Engineer: A methionine on a helix sits in the middle of this site on GDP-mannose 4,6-dehydratase from Pseudomonadota, and the binder is a nanobody.

The target sequence is: MKVALITGITGQDGAYLSKLLLSKGYDVHGLIRRSASADVINSRLVWVGVADKVTLHDGNLTDVTSLMRVLQEVKPDEIYNL

The starting nanobody is: QVQLQESGGGLVQAGGSLRLSCAASGSTGNINLMGWYRQAPGKEREFVAGINRGLIPGYADSVKGRFTISRDNAKNTVYLQMNSLKPEDTAVYYCAVYILIPLSPNAYRLGRKDYWGQGTQVTVSS

Modelled complex:
């Protein structure tokens, strides 16, 4: 099973990419900014129907600390920067 | 293949200093991230410090202000200067690297998931 990490997963492209990758049997993880926990749940992920099927992490690609913690935890095969 | 060689660990009294080094060799290509994790007995491995190719560092809150990470891109070597050491810093310190291989402008493959050194023991006595 392949593992994907998506930045911008709560945006329109991220939500549809999540649905596509889930349909291909991927384990899907997202990077989100910590400031919007309620908005994260109610995002386009809910609208597309995948919010309960993805795993979300607080971080971003420009923050070395959060990125290295997420990479160590998730060990993704592919990384999508949306 | 990438091989990692850590050095610089040892026994030191609280308040002391140590400098760790990790040299990466082999098919090192484009090492995007280099850094350090540590694992104390009975605890999970935790992030300590990392640094990207642009020399932008990141630190765990527990080590900010005491540890300094640096990187020599020409030697593919990362260093960790550890000052004001505390007994709670006692752990095996592991060097790690991450290589991101571009697939497209917005997608990367992670070269290997688990580039780790063998670790170096740091022991801080009170």
């Amino acid at each position: 099973m392949k593992v994907a990490l998506i930045t911008g997963i709560t945006g329109q492209d991220g939500a549809y990419l999540s649905k596509l990758l889930l349909s291909k049997g991927y384990d899907v993880h997202g990077l989100i900014r910590r400031s919007a926990s309620a908005d994260v749940i109610n995002s386009r992920l809910v609208w597309v129907g995948v919010a309960d099927k993805v795993t979300l992490h607080d971080g971003n690609l420009t923050d070395v600390t959060s990125l290295m913690r997420v990479l160590q935890e998730v060990k993704p095969d592919e990384i999508y920067n949306l | 293949q990438v091989q990692l060689q850590e050095s610089g660990g040892g026994l030191v009294q609280a308040g002391g200093s140590l400098r760790l080094s990790c040299a990466a060799s082999g098919s090192t290509g484009n090492i995007n991230l280099m850094g350090w994790y540590r694992q104390a007995p009975g605890k999970e491995r935790e992030f300590v410090a990392g640094i990207n190719r642009g020399l932008i560092p990141g630190y765990a809150d527990s080590v900010k202000g005491r540890f300094t990470i640096s990187r020599d891109n020409a030697k593919n070597t990362v260093y960790l200067q550890m000052n004001s050491l505390k007994p709670e810093d006692t752990a095996v310190y592991y060097c790690a690297v991450y290589i991101l291989i571009p697939l497209s402008p917005n997608a990367y493959r992670l070269g290997r998931k688990d580039y780790w050194g063998q670790g170096t023991q740091v022991t801080v006595s009170s």

How do they meet?

Analyst: The structures are computed, as is every verdict on whether an edit strengthens, weakens or maintains binding. Numbering runs sequentially along each chain, not by an antibody scheme. That methionine, target Met68, is surrounded by the binder's Leu33, Tyr37, Phe47 and Tyr98. Further along, CDR3 makes backbone hydrogen bonds with the target stretch from Asp77 to Asn81, mostly a strand.

Engineer: What comes of editing the binder with Gly35→Thr/Ile56→Phe/Arg109→Leu?

Analyst: It is a far poorer predicted binder, with no reliable pose. These residues in CDR1, CDR2 and CDR3 originally just graze target Met68, Val64 and Asp77, respectively. Added bulk or lost charge could matter, but the edits cannot be separated.

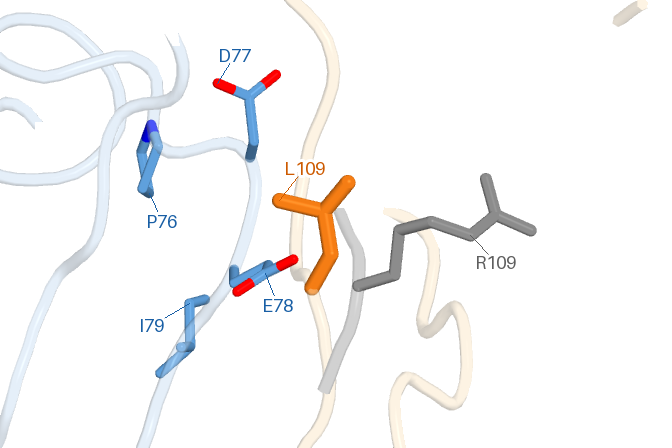
Arg109→Leu is overlaid on the earlier pose near target Asp77 and Glu78, with the old side chain gray, the new one orange and target residues blue. These views use one predicted model apiece and draw its polar contacts as dashes; a bond that most other predictions lack is treated as absent in the text.

Engineer: And Leu33→Tyr, in CDR1?

Analyst: The modelled interface holds steady. Tyrosine lies against target Leu67 and Met68 just as leucine does, so the ring appears to fit without adding anything. The start remains the running best.

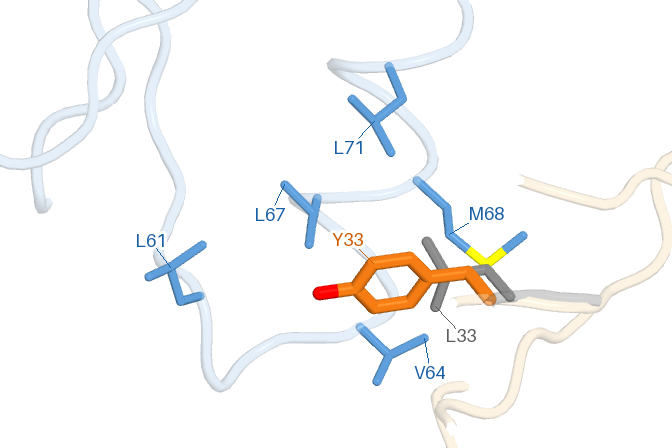
Leu33→Tyr is shown with target Val64, Leu67, Met68 and Leu71.

Engineer: What about Leu100→Val, in CDR3?

Analyst: This is expected to be a much weaker binder. Leucine only brushes target Ile79, yet with valine no dependable pose emerges. Perhaps the shorter, beta-branched side chain cannot reach that hydrophobic surface, or supports the loop less well.

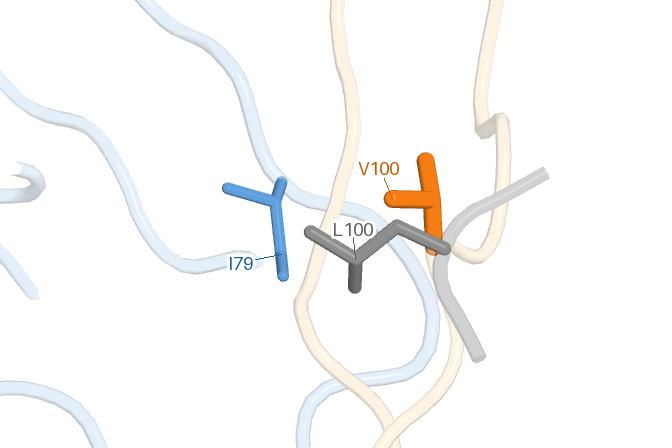
Leu100→Val is superimposed on the earlier pose beside target Ile79.

Engineer: How does Gly58→Ala fare?

Analyst: The modelled interface deteriorates sharply, leaving no trustworthy placement. This CDR2 glycine skims target Val64 and Thr65. There may be no room for even a methyl group, or the backbone may need a shape that glycine adopts most easily.

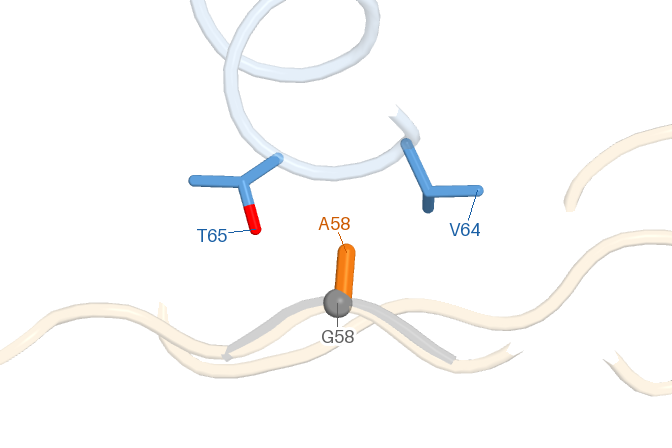
Gly58→Ala is laid onto the earlier pose by target Val64 and Thr65.

Engineer: Suppose the step is Tyr98→Leu.

Analyst: That gives a much poorer predicted binder, whose position is uncertain. The CDR3 tyrosine rests against target Met68 and Leu71. Leucine is also hydrophobic, so the loss suggests that the ring's reach and flat face matter here.

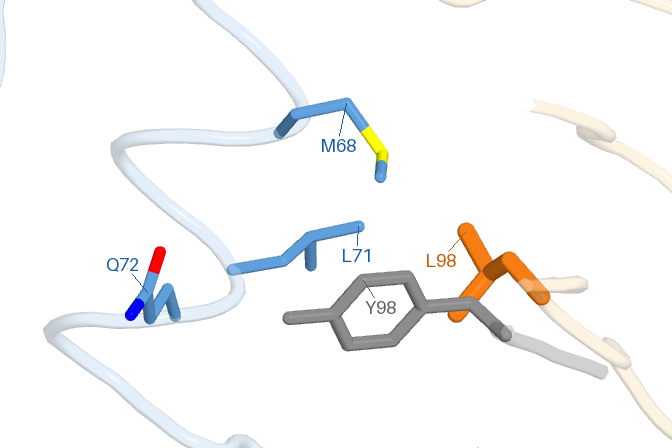
Tyr98→Leu appears with target Met68, Leu71 and Gln72.

Engineer: What does Tyr59→Gln do in CDR2?

Analyst: Predicted binding is essentially unchanged. Both residues hydrogen-bond to target Thr65 through their backbone, which probably explains why the ring is dispensable. The running best is still the start.

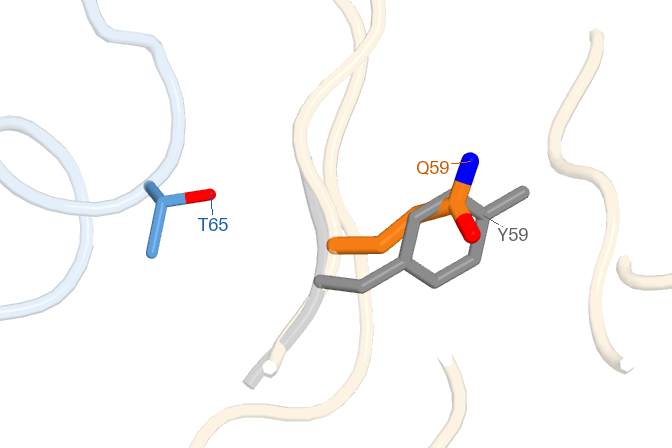
Tyr59→Gln is shown next to target Thr65.

Engineer: And Gly111→Ile, in CDR3?

Analyst: The modelled interface improves, and this becomes the running best. Glycine has no lasting target contact and isoleucine merely grazes Asp77, but the loop shifts along the target strand. Binder Tyr108 switches its backbone pairing from Ile79 to Asn81, replacing binder Asn106 there. Binder Arg109 takes over from Ala107 against Tyr80 and forms a salt bridge with Glu78. Isoleucine restricts the backbone more than glycine, so it may act by favoring this new alignment.

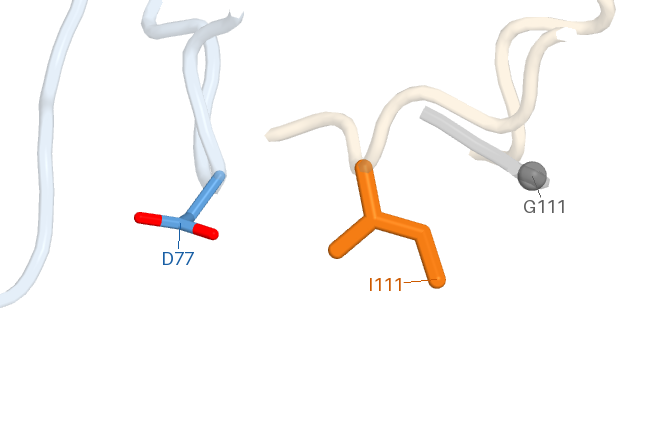
Gly111→Ile is shown near target Asp77, with the old binder laid onto the new pose.

Engineer: From there, what follows from Gly29→Asp/Ile111→Gly/Arg112→Asn?

Analyst: It is about as good a predicted binder as the running best, which keeps its place. Position 29 in CDR1 stays clear of the target. Arg112 lies against target Lys75 and Pro76 and hydrogen-bonds to their backbones, while neither Asn112 nor Gly111 keeps a steady contact. The loop returns to its original alignment and loses the Glu78 salt bridge. The contacts do not explain why this costs so little.

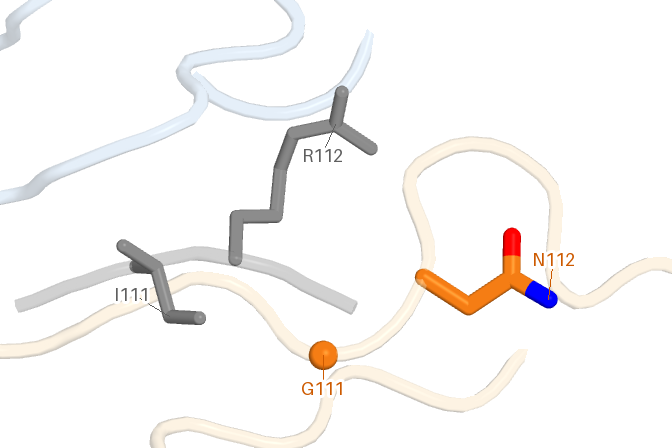
Arg112→Asn and Ile111→Gly are shown with the old binder laid onto the new pose and no target residue close enough to draw.

Engineer: What about Gly29→Ser alone?

Analyst: The modelled interface is neither better nor worse. Serine, like glycine, has no persistent contact with the target, and the edit is not carried forward.

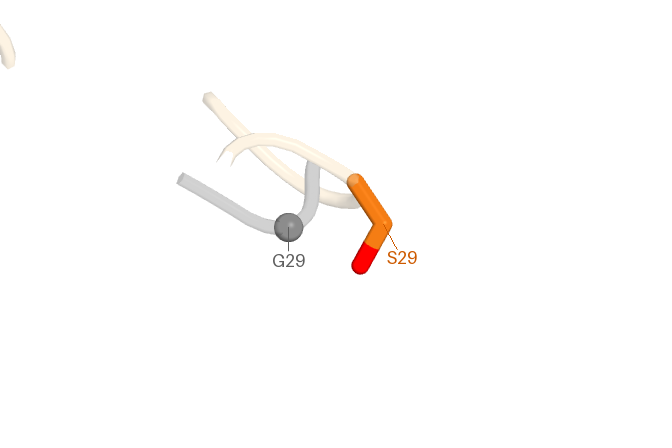
Gly29→Ser is shown with no target residue within drawing range.

Engineer: How about Leu100→Phe/Ser104→Gly/Leu110→Phe, all in CDR3?

Analyst: This is expected to be a stronger binder, and it is the new running best. Where Leu100 brushes target Ile79, Phe100 nestles against both Ile79 and Leu71. Position 104 makes no steady contact either way. Phe110 keeps the backbone bond to Ile79 but loses leucine's packing there.

Elsewhere, binder Tyr108 reaches Leu82, and binder Arg112 gains packing on Ile79 and a backbone pairing with Asp77, while giving up its hydrogen bond to Lys75. Binder Leu33 loses touch with Val64. A ring spanning the hydrophobic side chains of helix and strand is a plausible benefit, but no edit is isolated.

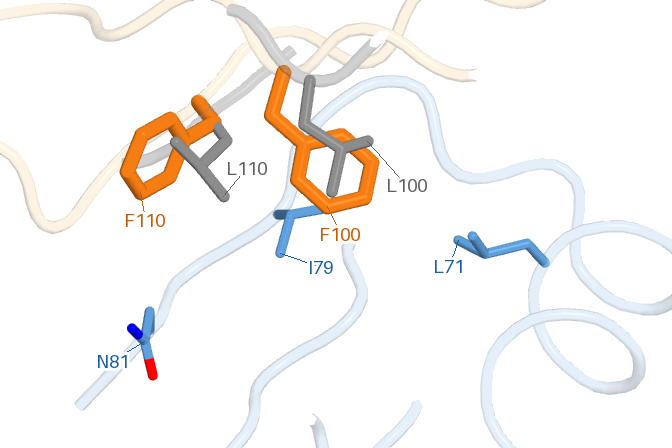
Leu110→Phe and Leu100→Phe are shown with target Leu71, Ile79 and Asn81.

Engineer: What happens with Met34→Leu/Gly58→Ile/Tyr59→Glu?

Analyst: The modelled interface deteriorates badly, and no credible pose remains. In the running best, CDR1's Met34 lightly touches target Met68, Gly58 skims Val64 and Thr65, and Tyr59 bonds to Thr65. Isoleucine at 58 is a suspect, since even alanine is poorly tolerated there, but the other edits may contribute.

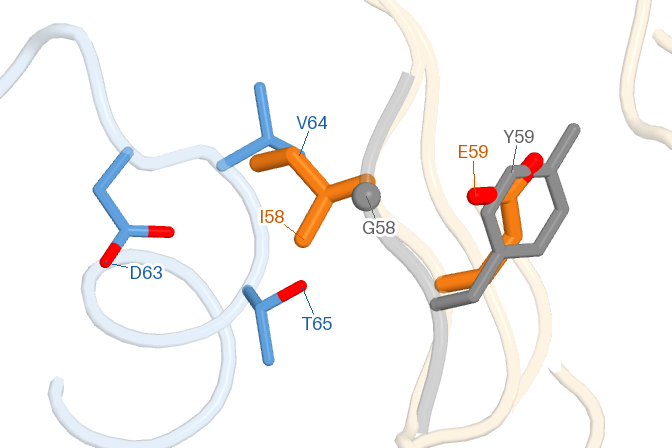
Gly58→Ile and Tyr59→Glu are overlaid on the earlier pose near target Asp63, Val64 and Thr65.

Engineer: And Ile111→Gly by itself?

Analyst: The result is a far poorer predicted binder with no settled pose, although isoleucine hardly meets target Asp77. Glycine is tolerated here in earlier designs, so the dependence seems to arise in this version of CDR3, which may need the extra restraint.

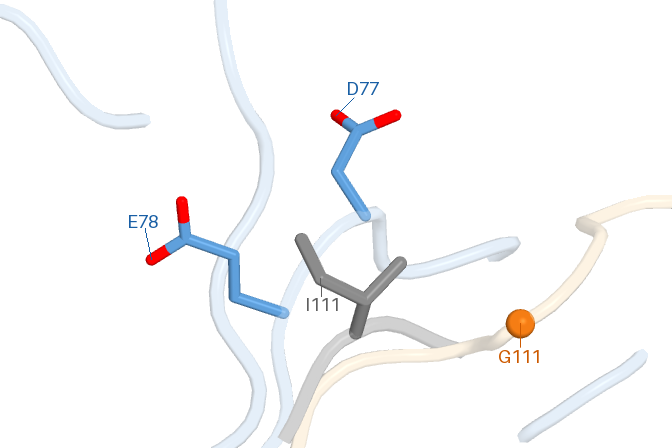
Ile111→Gly is placed on the earlier pose beside target Asp77 and Glu78.

Engineer: What about Ile111→Ser?

Analyst: It too is expected to be a much weaker binder, again without a reliable pose. With so little direct contact to lose at target Asp77, the inference is that this loop benefits from isoleucine's bulk or branching, which serine lacks.

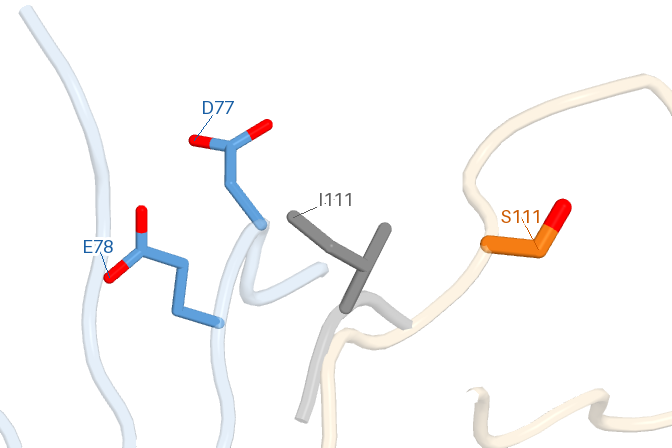
Ile111→Ser is laid onto the earlier pose by target Asp77 and Glu78.

Engineer: How does Arg112→Pro turn out?

Analyst: The modelled interface deteriorates greatly. Arginine lies along target Lys75, Pro76 and Ile79, hydrogen-bonds to the Pro76 backbone and pairs its own backbone with Asp77. Proline, short and lacking a backbone NH, keeps only the Lys75 contact. CDR3 slips back to its starting alignment, and in the framework Tyr37 loses its bond to the Met68 backbone and Phe47 its contact with Arg69. The disruption apparently spreads beyond the loop.

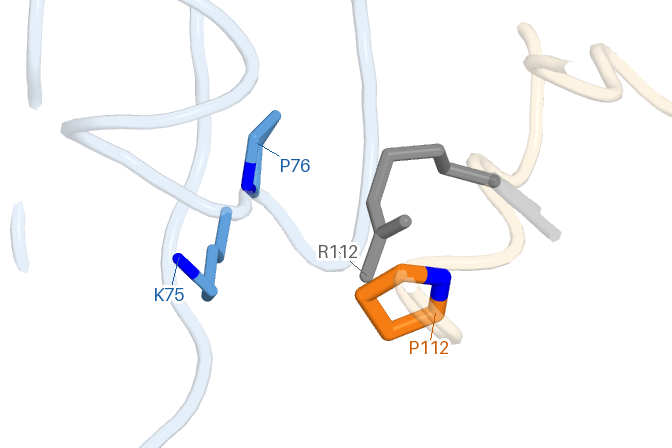
Arg112→Pro is shown with target Lys75 and Pro76, the old binder laid onto the new pose.

Engineer: And Tyr59→Met?

Analyst: Expected binding stays level, so the running best stands. The backbone hydrogen bond to target Thr65 survives, as it does with glutamine, again suggesting that this side chain matters little.

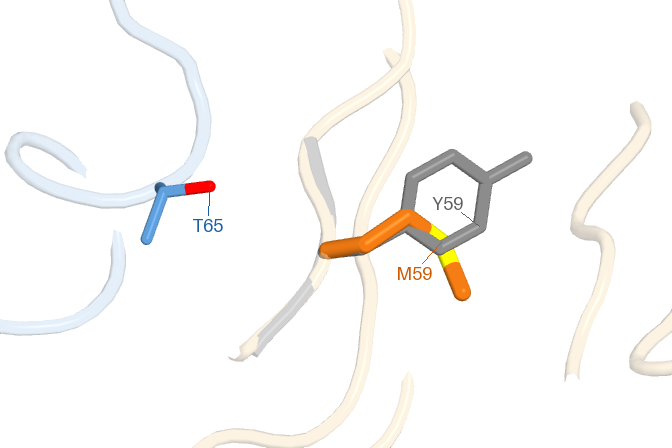
Tyr59→Met appears beside target Thr65.

Engineer: What does Arg112→Trp give?

Analyst: A far poorer predicted binder. Tryptophan touches target Lys75 but loses arginine's contacts with Pro76, Asp77 and Ile79. Binder Phe110 gains packing on Ile79, yet Tyr108 lets go of Tyr80, Asn81 and Leu82. In this loop, a rigid ring seems unable to replace a long, flexible hydrogen-bond donor.

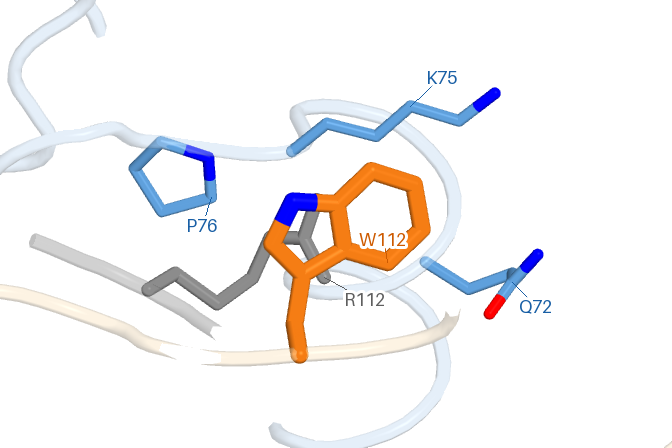
Arg112→Trp is shown near target Gln72, Lys75 and Pro76, with the old binder fitted onto the new pose.

Engineer: What about Leu33→Phe?

Analyst: This is expected to be a far weaker binder, with no convincing pose to replace leucine's fit against target Leu67 and Met68. Tyrosine is tolerated here in the starting design, so ring size alone cannot be the reason. The altered CDR3 or the missing hydroxyl may matter, but the contacts do not settle it.

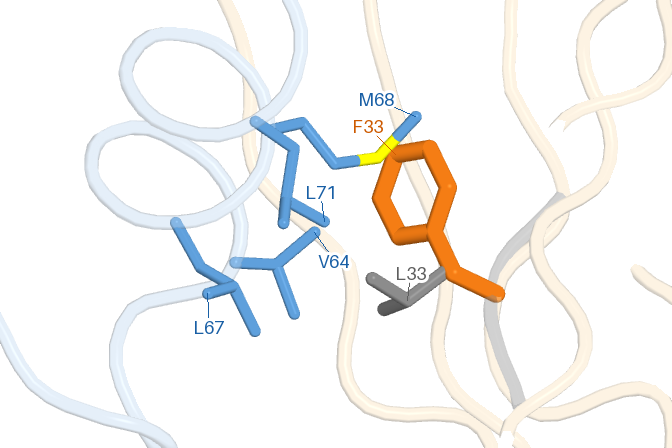
Leu33→Phe is superimposed on the earlier pose among target Val64, Leu67, Met68 and Leu71.

Engineer: And Gly50→Lys, in CDR2?

Analyst: The modelled interface deteriorates severely, and the binder has no dependable placement. Glycine just touches target Val64 and Met68. A long, charged side chain would probably crowd that hydrophobic face of the helix.

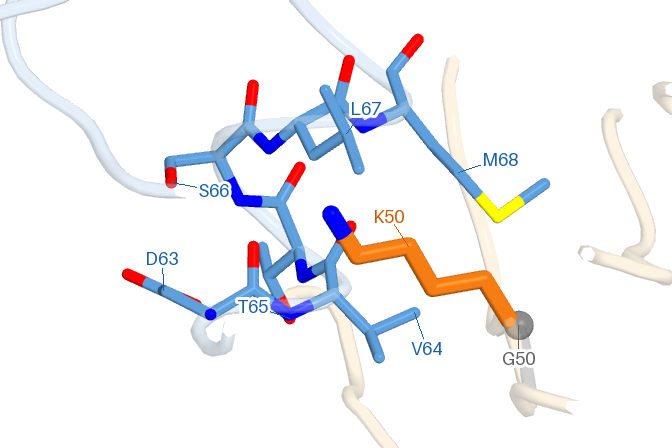
Gly50→Lys is overlaid on the earlier pose along target Asp63 to Met68.

Engineer: Which design is best overall?

Analyst: The one carrying Leu100→Phe/Ser104→Gly/Leu110→Phe/Gly111→Ile. It is a far better predicted binder than the start, though its modelled interface is only moderately certain.

Its sequence is: QVQLQESGGGLVQAGGSLRLSCAASGSTGNINLMGWYRQAPGKEREFVAGINRGLIPGYADSVKGRFTISRDNAKNTVYLQMNSLKPEDTAVYYCAVYIFIPLGPNAYRFIRKDYWGQGTQVTVSS

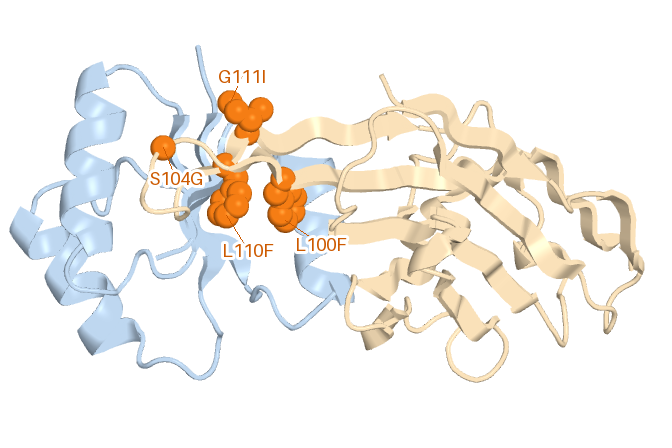
The whole final complex shows the target in pale blue and the binder in pale orange, with side chains that differ from the start as orange spheres.

Engineer: So what does this target want from a binder?

Analyst: The predictions favor hydrophobic cover for its helix and backbone pairing with its strand. Around target Met68, that means binder Leu33 and the aromatic Tyr37, Phe47 and Tyr98, with Phe100 spanning target Leu71 and Ile79. Binder Asn52 rests against Val64, and position 59 bonds to Thr65 through its backbone, accepting tyrosine, glutamine or methionine.

Along the strand, they favor binder Tyr108, Phe110 and Arg112 pairing with target Asn81, Ile79 and Asp77, respectively, and Arg109 meeting Glu78 and Tyr80. Ile111 seems to support that arrangement while scarcely touching the target.

They argue for keeping glycine at binder positions 50 and 58, close against the helix, and against leucine at 98 or valine at 100. With the final CDR3, they also disfavor glycine or serine at 111, proline or tryptophan at 112, and phenylalanine at 33.